Researcher: Which surface of the target, a bacterial nucleotidyltransferase, does this nanobody cover?

Modeller: A mostly helical face, where arginines and acidic residues lie among nonpolar side chains. Every structure and outcome here comes from prediction, with nothing measured in a lab.

Researcher: The target sequence is MQPDQRDAALLWDMVKYSRLIGQITQDVAYAHYLKDRKLQLAVERAVEVVGEAARHVSPAFKEAHPEIPWRGIIAQRNVLAHEYGEINQDRLWMVVTERIPKLLEFLDRLELPPKPTDAET

The starting nanobody is QVQLVESGGGLVQSGDSLRLSCTASGRSISDYFVGWYRQAPGKRRELVADISDDGYPAYADSVKGRFTISRDNTKDTVYLQMNSLKPEDTAVYYCNAIDTEDGKSYWGKGTQVTVSS

Backbone model:
Amino acid sequence: MQPDQRDAALLWDMVKYSRLIGQITQDVAYAHYLKDRKLQLAVERAVEVVGEAARHVSPAFKEAHPEIPWRGIIAQRNVLAHEYGEINQDRLWMVVTERIPKLLEFLDRLELPPKPTDAET
Amino acid sequence: QVQLVESGGGLVQSGDSLRLSCTASGRSISDYFVGWYRQAPGKRRELVADISDDGYPAYADSVKGRFTISRDNTKDTVYLQMNSLKPEDTAVYYCNAIDTEDGKSYWGKGTQVTVSS
């Protein structure tokens, strides 16, 4: 079953930013990540984009695909935050190394329309 | 407000298994991401496993394949099954729950796990 045009765009954004997270953290050790504030900020932003895209996917599509962990993806912003707005980097690294790759496995099983071309930018 | 109590720690030999339990009271555990942290003397506390409110587990590389996290919301309990234990797994293990609505974090008092060679 294919998503409608709006949901497809949101799903492609989820794929795009999930792959970006993998690319910018490739071959990065956890100890390095904890010391690299620029990388932490890039990952924080990319994970936020994935969660925001997931939040806007239609309820009908989410109900049709319960294998995707919609609640957990959308709630990540709240789960990652400590009091006073700091980000829990231990949990964020778990998202990067475990949850994002698993999400991509789920997304890769979807029959998506062809992704938008660069001409639309 | 939720309160968390860990149990199941103890002294075991290398290669043994233990199961830790984290039981919640005051509120249902069902709305929480729950994680297991550990801290050995002189080391920073590290997250070893967590499980989302809807049941999706994740693991640190150091424990993948040996540890399994699971939840039973009907008992308000999250488990950490630890197999093939090594001396480097020796630590105080802490349960942490994070409310998915407001991000507030709650910690247990910890349970000691000691693995002798």

Numbering is sequential along each chain, with no antibody scheme. Each variant is compared with the parent, the best design so far.

In the binder's CDR1, Phe33 rests on target Gly72, and in CDR3, Ile98 lies against target Val79 and Arg91. What's the binding outcome of Phe33Ile with Ile98Leu?

Modeller: No meaningful shift is predicted, so the parent stays. Ile33 only grazes target Ala75 and Gln76, while Leu98 keeps the isoleucine's partners. These nonpolar swaps appear tolerated.

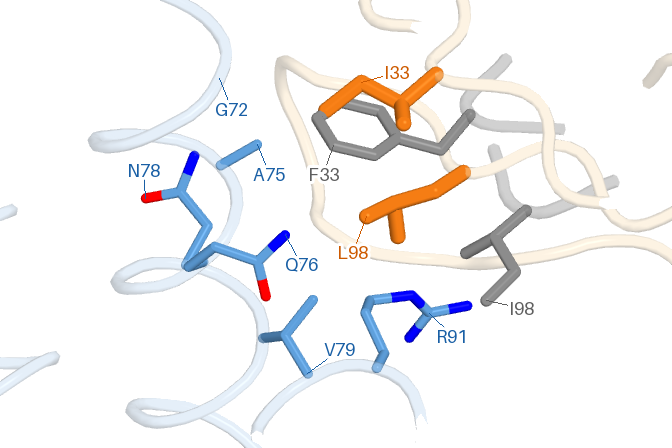
Phe33Ile and Ile98Leu near target Gly72, Val79 and Arg91, with old side chains gray, new ones orange and target residues blue. In every panel, a dashed line is a polar contact in that particular model; the text counts only contacts that most of the models share.

Researcher: Binder Tyr59, in CDR2, hydrogen-bonds through its backbone to target Glu98, and Thr100, in CDR3, touches target Ala75. Should Tyr59Arg with Thr100Glu go into affinity maturation?

Modeller: It's optional; predicted binding seems unaffected, and neither is kept. Both contacts persist, and Arg59 adds a salt bridge to Glu98. That may gain little because binder Lys64 already pairs with this glutamate.

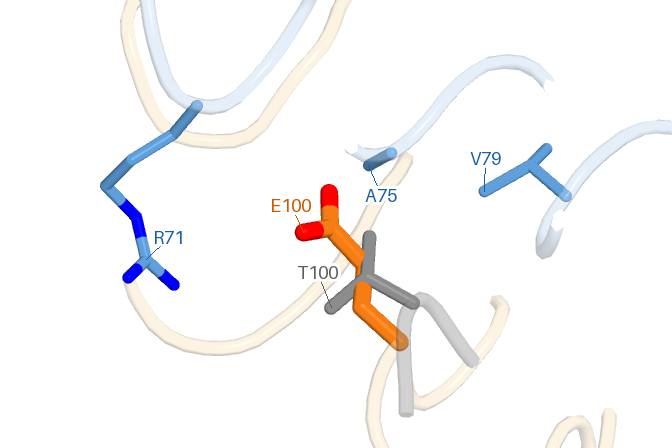
Thr100Glu beside target Arg71, Ala75 and Val79.

Researcher: Binder Pro57, in CDR2, just brushes target Arg99. Is Pro57Leu favourable or unfavourable?

Modeller: Strongly unfavourable in the prediction. Leu57 finds no steady partner, and neighbouring binder Ala58 loses its packing on Arg99. A greasy side chain here may unsettle this stretch of CDR2.

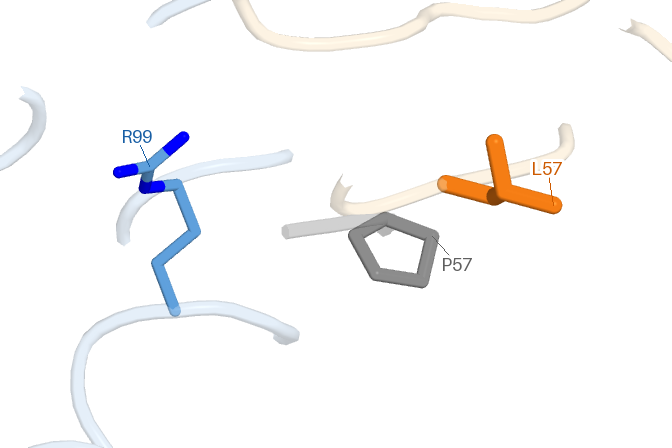
Pro57Leu beside target Arg99.

Researcher: At that same proline and the threonine on target Ala75, does Pro57Val with Thr100Asp disrupt association?

Modeller: Yes, modelled association is badly disrupted. Yet Val57 makes a backbone hydrogen bond to target Lys102, and Asp100 gains a salt bridge to Arg71 and a backbone bond to Asn78. These contacts don't explain the loss, though the leucine result casts suspicion on position 57.

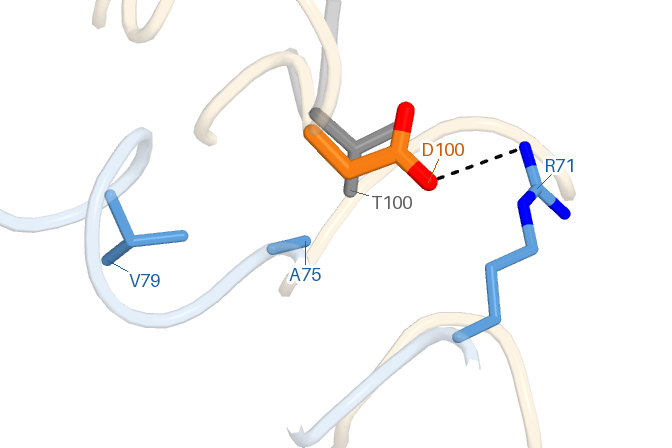
Thr100Asp beside target Arg71, Ala75 and Val79.

Researcher: Binder Gly35, in CDR1, sits at the edge of target Arg91, while Asp50, in CDR2, forms salt bridges with Arg91 and Arg99. Is binding better after Gly35Arg with Asp50Gly?

Modeller: No, it's predicted to be far worse, and the binder has no reliable placement. Removing an acid and adding a bulky positive charge beside target arginines could each be costly.

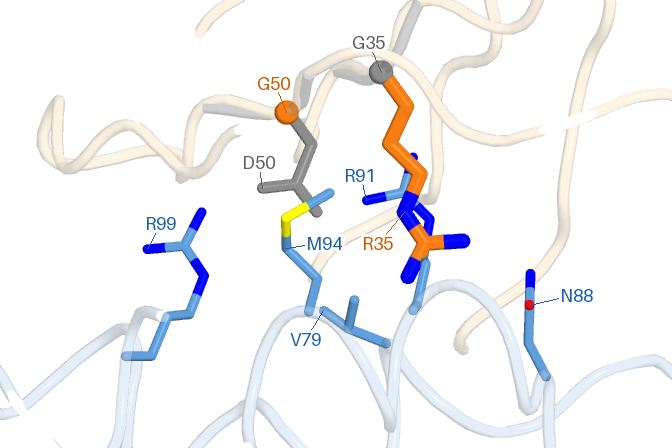
Gly35Arg and Asp50Gly laid onto the parent's pose, near target Arg91, Met94 and Arg99.

Researcher: Binder Tyr56, in CDR2, lies on target Pro69 and bonds through its backbone to Arg99. Thr100 still touches target Ala75. What comes of Tyr56Trp with Thr100Glu?

Modeller: A predicted improvement, and this becomes the parent. Trp56 keeps the backbone bond and spreads over target Pro69, Gly72, Ile73, Arg99 and Phe106. Glu100 stays on Ala75 and adds a backbone bond to Asn78. The larger ring covering a nonpolar patch is the likelier cause, since Thr100Glu brought no gain alongside Tyr59Arg, but neither is tested alone.

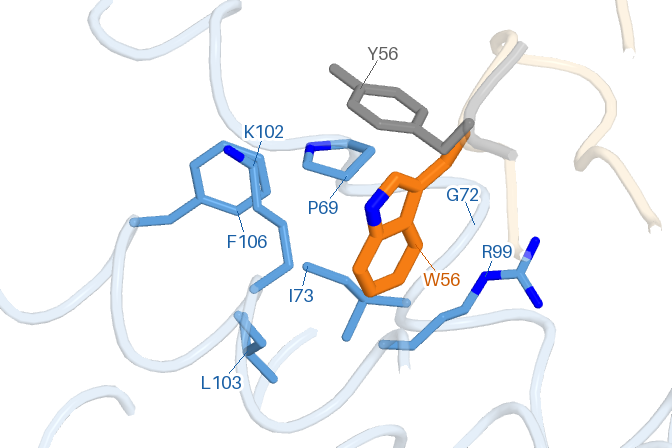
Tyr56Trp among target Pro69, Gly72, Ile73, Arg99 and Phe106.

Researcher: In the binder's CDR2, Ser52 skims target Gly72 and Arg99, and Ala58 nestles against Glu98 and Arg99. Should Ser52Thr with Ala58Pro go forward?

Modeller: No; it seems to undermine predicted binding severely, leaving no dependable pose. Proline removes a backbone NH and restricts the chain, which may distort a segment lying close to the target. This pair alone can't assign the blame.

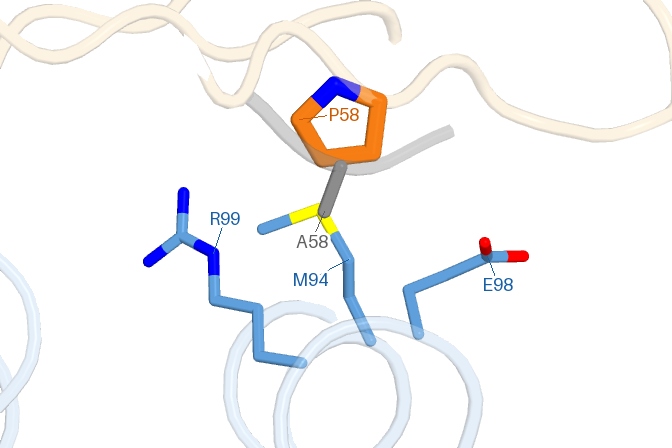
Ala58Pro beside target Met94, Glu98 and Arg99.

Researcher: Binder Asp50 pairs with target Arg91 and Arg99, and Ile98 contacts target Val79 and Arg91. Is Asp50Phe with Ile98Tyr favourable or unfavourable?

Modeller: Very unfavourable, as computed. Phe50 lies against target Met94 and Arg99 but cannot form salt bridges, and Tyr98 only brushes Asn78 and Ala81. Leaving the arginines without that acid is a plausible cause, though the tyrosine may also be too large.

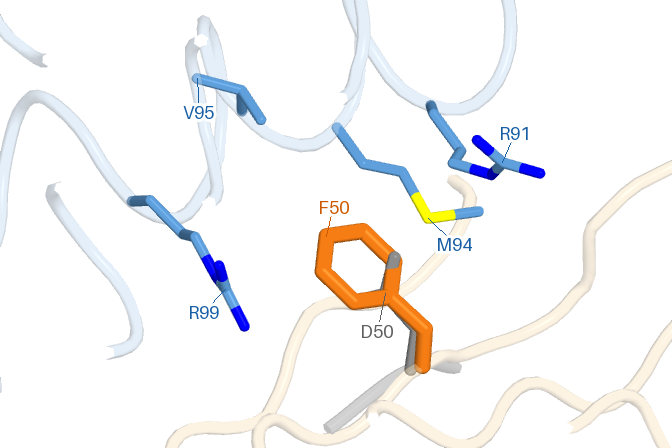
Asp50Phe among target Arg91, Met94 and Arg99.

Researcher: Take binder Ser52 again, skimming target Gly72 and Arg99, and Ile98, on target Val79 and Arg91. Does Ser52Thr with Ile98Ala disrupt association?

Modeller: No, predicted association is unaffected, and the parent stays. Thr52 settles on Gly72, and Ala98 keeps Val79 but lets go of Arg91. Position 98 apparently needs little bulk, and the tolerated threonine points to Ala58Pro as the earlier problem.

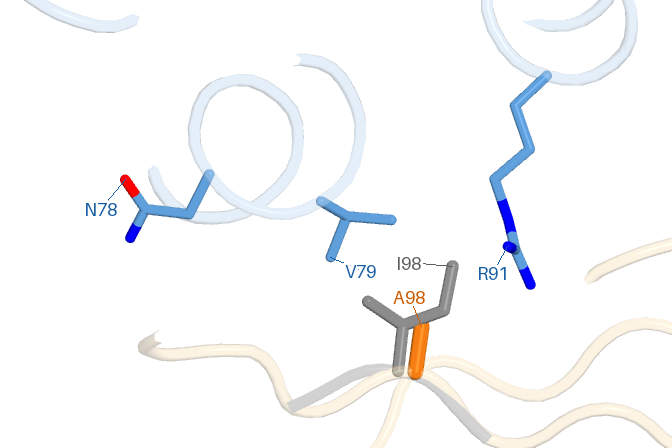
Ile98Ala near target Asn78, Val79 and Arg91.

Researcher: Binder Pro57 lightly touches target Arg99, and Gly103, in CDR3, lightly touches target Asn78. Is binding better after Pro57Trp with Gly103Val?

Modeller: No, it's expected to be much worse. Trp57 leans on target Lys102 and Val103 grazes His82, while binder Phe33 loses target Val79 and Arg91. This fits a dislike of hydrophobic replacements at 57, although losing glycine's flexibility could also matter.

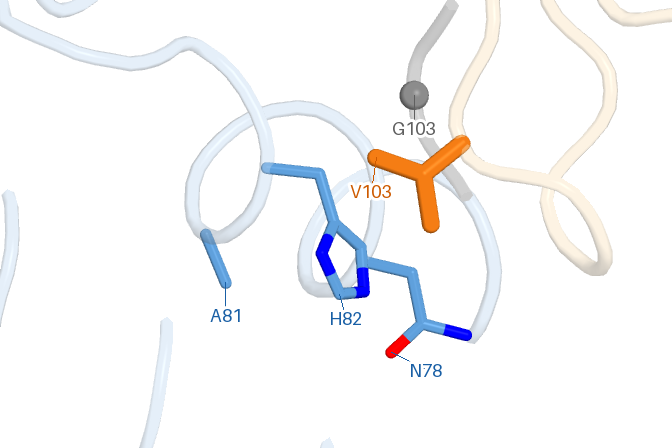
Gly103Val near target Asn78, Ala81 and His82.

Researcher: Binder Trp56 covers the patch around target Pro69 and Ile73, and Ala58 meets target Glu98 and Arg99. What's the outcome of Trp56Tyr with Ala58Arg?

Modeller: A large predicted reduction, with no trustworthy pose. The starting design has Tyr56 and still docks, so Arg58 is the stronger suspect. It may be too long for the space, and repelled by Arg99.

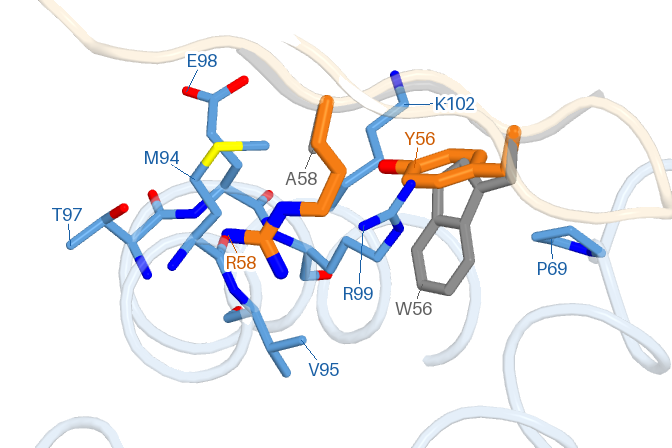
Trp56Tyr and Ala58Arg laid onto the parent's pose, near target Pro69, Glu98 and Arg99.

Researcher: Binder Ile98 still sits against target Val79 and Arg91. Should Ile98Val go into maturation by itself?

Modeller: Optional; modelled binding seems unaffected, so the parent is unchanged. Val98 retains Val79 and drops Arg91, while binder Asp31 gains a salt bridge to target Arg71. The extra carbon of isoleucine appears dispensable.

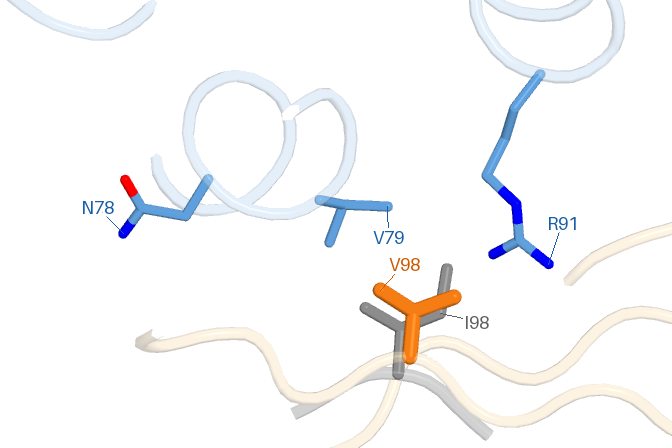
Ile98Val near target Asn78, Val79 and Arg91.

Researcher: Binder Asp53, in CDR2, forms a salt bridge with target Arg71. Is Asp53Pro favourable or unfavourable when combined with Ile98Val, at the Val79 and Arg91 contact?

Modeller: Favourable in the prediction, and both enter the parent. Pro53 packs against Arg71, binder Asp31 again supplies a salt bridge to it, and Val98 makes only light contact. Since Ile98Val alone is neutral, the proline probably drives the gain, perhaps by stiffening the CDR2 turn.

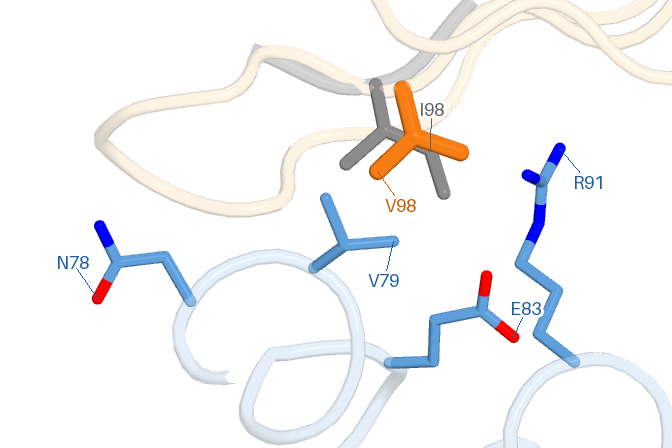
Ile98Val near target Asn78, Val79, Glu83 and Arg91.

Researcher: Binder Pro57 still just reaches target Arg99. Does Pro57Thr disrupt association?

Modeller: No, computed association is unaffected, and the proline stays. Thr57 bonds through its backbone to target Lys102, as the similarly shaped valine did. So proline isn't essential. A small polar residue may suit the site better than hydrophobic ones, though the parent also differs between these variants.

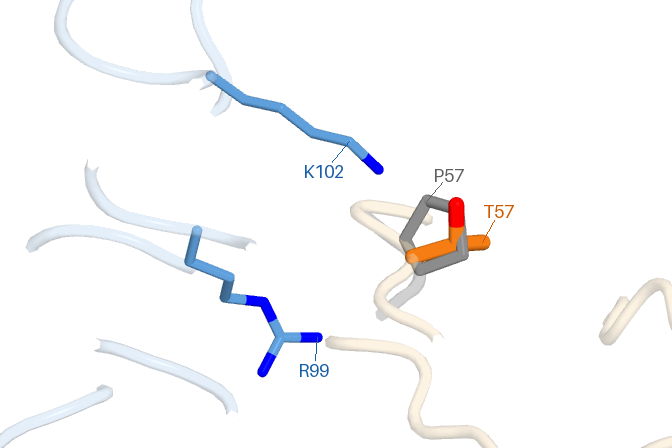
Pro57Thr beside target Arg99 and Lys102.

Researcher: Binder Ala58 lies against target Met94, Glu98 and Arg99, and Asn96, at the base of CDR3, hydrogen-bonds to target Arg91. Is binding better after Ala58Val with Asn96Asp?

Modeller: Not better; it's predicted to be unchanged, and neither is kept. Val58 holds the same partners, suggesting room for a modest nonpolar group. Asp96 forms a salt bridge with Arg91, perhaps redundantly, as binder Asp50 already does.

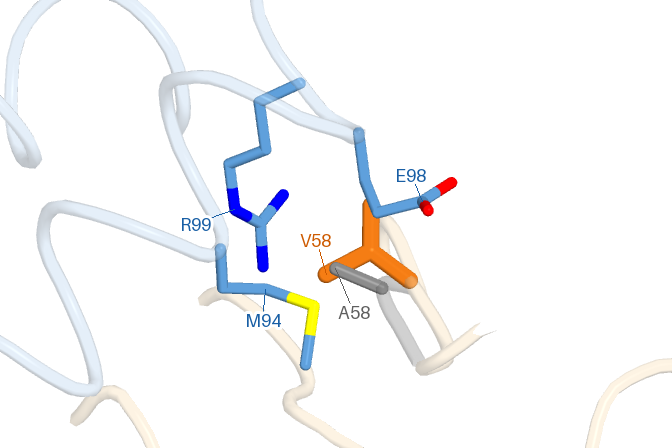
Ala58Val against target Met94, Glu98 and Arg99.

Researcher: Binder Glu101, in CDR3, makes only glancing contact with target Asn78 and His82. What's the outcome of Glu101Tyr?

Modeller: An improvement is predicted, and it joins the parent. Tyr101 makes a backbone hydrogen bond to His82. That bond doesn't use the ring, so the side chain's role is unclear; tyrosine may position the loop better, or shedding the charge may help.

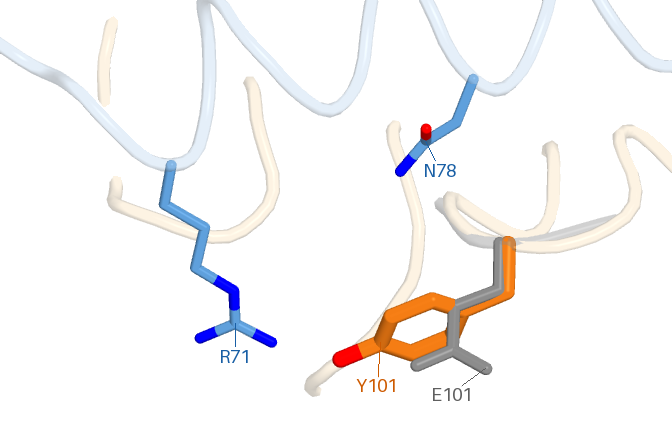
Glu101Tyr near target Arg71 and Asn78.

Researcher: Binder Val34, in CDR1, has no steady target contact, while Asp50 holds target Arg91 and Arg99. Should Val34Ile with Asp50Gly go forward?

Modeller: No; it seems to weaken predicted binding. Ile34 grazes Arg91, and Gly50 loses both salt bridges, merely brushing Met94 and Arg99. Every variant lacking Asp50 fares worse, which suggests the acid matters, though each carries another mutation.

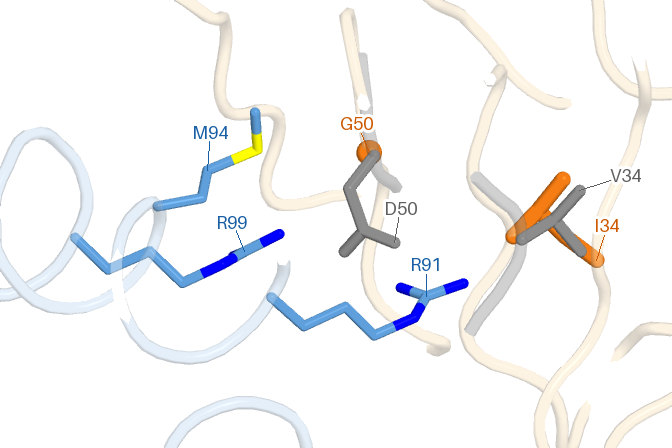
Asp50Gly and Val34Ile near target Arg91, Met94 and Arg99.

Researcher: Binder Tyr59 has its backbone bond to target Glu98, and Asp99, in CDR3, skims target Val79. Is Tyr59Phe with Asp99Gln favourable or unfavourable?

Modeller: Neither; the prediction looks neutral, and the parent stays. Phe59 and Gln99 keep the same contacts. A backbone bond needs no particular side chain, which may be why arginine is also tolerated at 59.

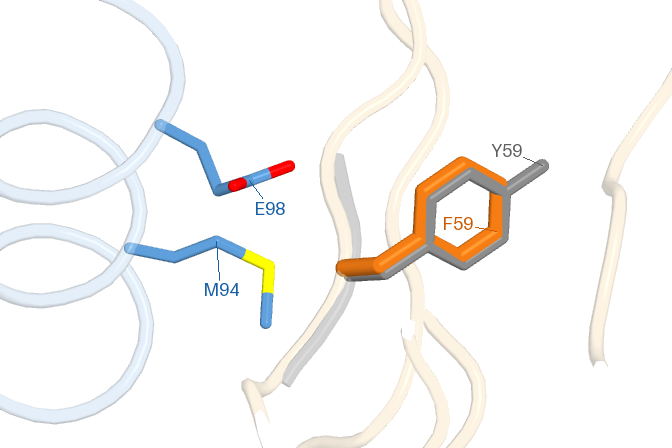
Tyr59Phe beside target Met94 and Glu98.

Researcher: Which design is best overall?

Modeller: The one carrying Asp53Pro, Tyr56Trp, Ile98Val, Thr100Glu and Glu101Tyr. It is predicted to bind far better than the start, with a confidently modelled interface.

Its sequence is QVQLVESGGGLVQSGDSLRLSCTASGRSISDYFVGWYRQAPGKRRELVADISPDGWPAYADSVKGRFTISRDNTKDTVYLQMNSLKPEDTAVYYCNAVDEYDGKSYWGKGTQVTVSS

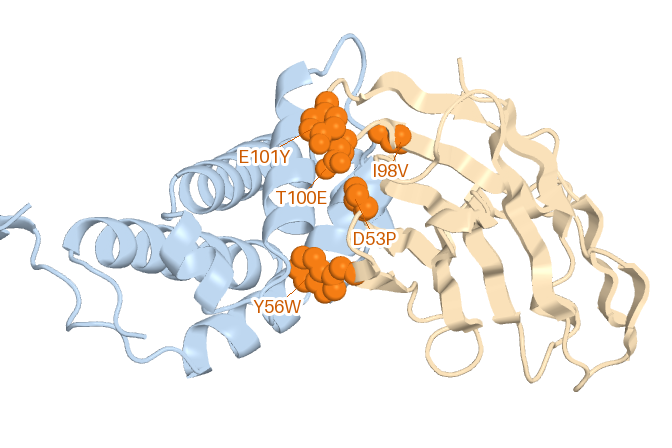
The whole final complex, with the target pale blue, the binder pale orange and side chains that differ from the start as orange spheres.

Researcher: What does this target want from a binder?

Modeller: The predictions favour an interface built around CDR2: an acid at binder position 50 for target Arg91 and Arg99, tryptophan at 56 over target Pro69 and Ile73, and alanine or valine at 58. They favour proline at 53 against target Arg71, which also pairs with binder Asp31 and Glu100, and tyrosine at 101 near target His82. Position 98 accepts small or medium aliphatic residues, and 59 is permissive.

Framework residues add contacts that no variant tests: binder Tyr37 with target Asn88, Arg44 with Asp90, Leu47 with Met94, and Lys64 with Glu98.

The predictions argue against removing Asp50, hydrophobic replacements for Pro57, proline or arginine at 58, and possibly arginine at 35, though most of that evidence comes from paired mutations. Extra salt bridges to residues that already have a partner don't reliably improve predicted binding.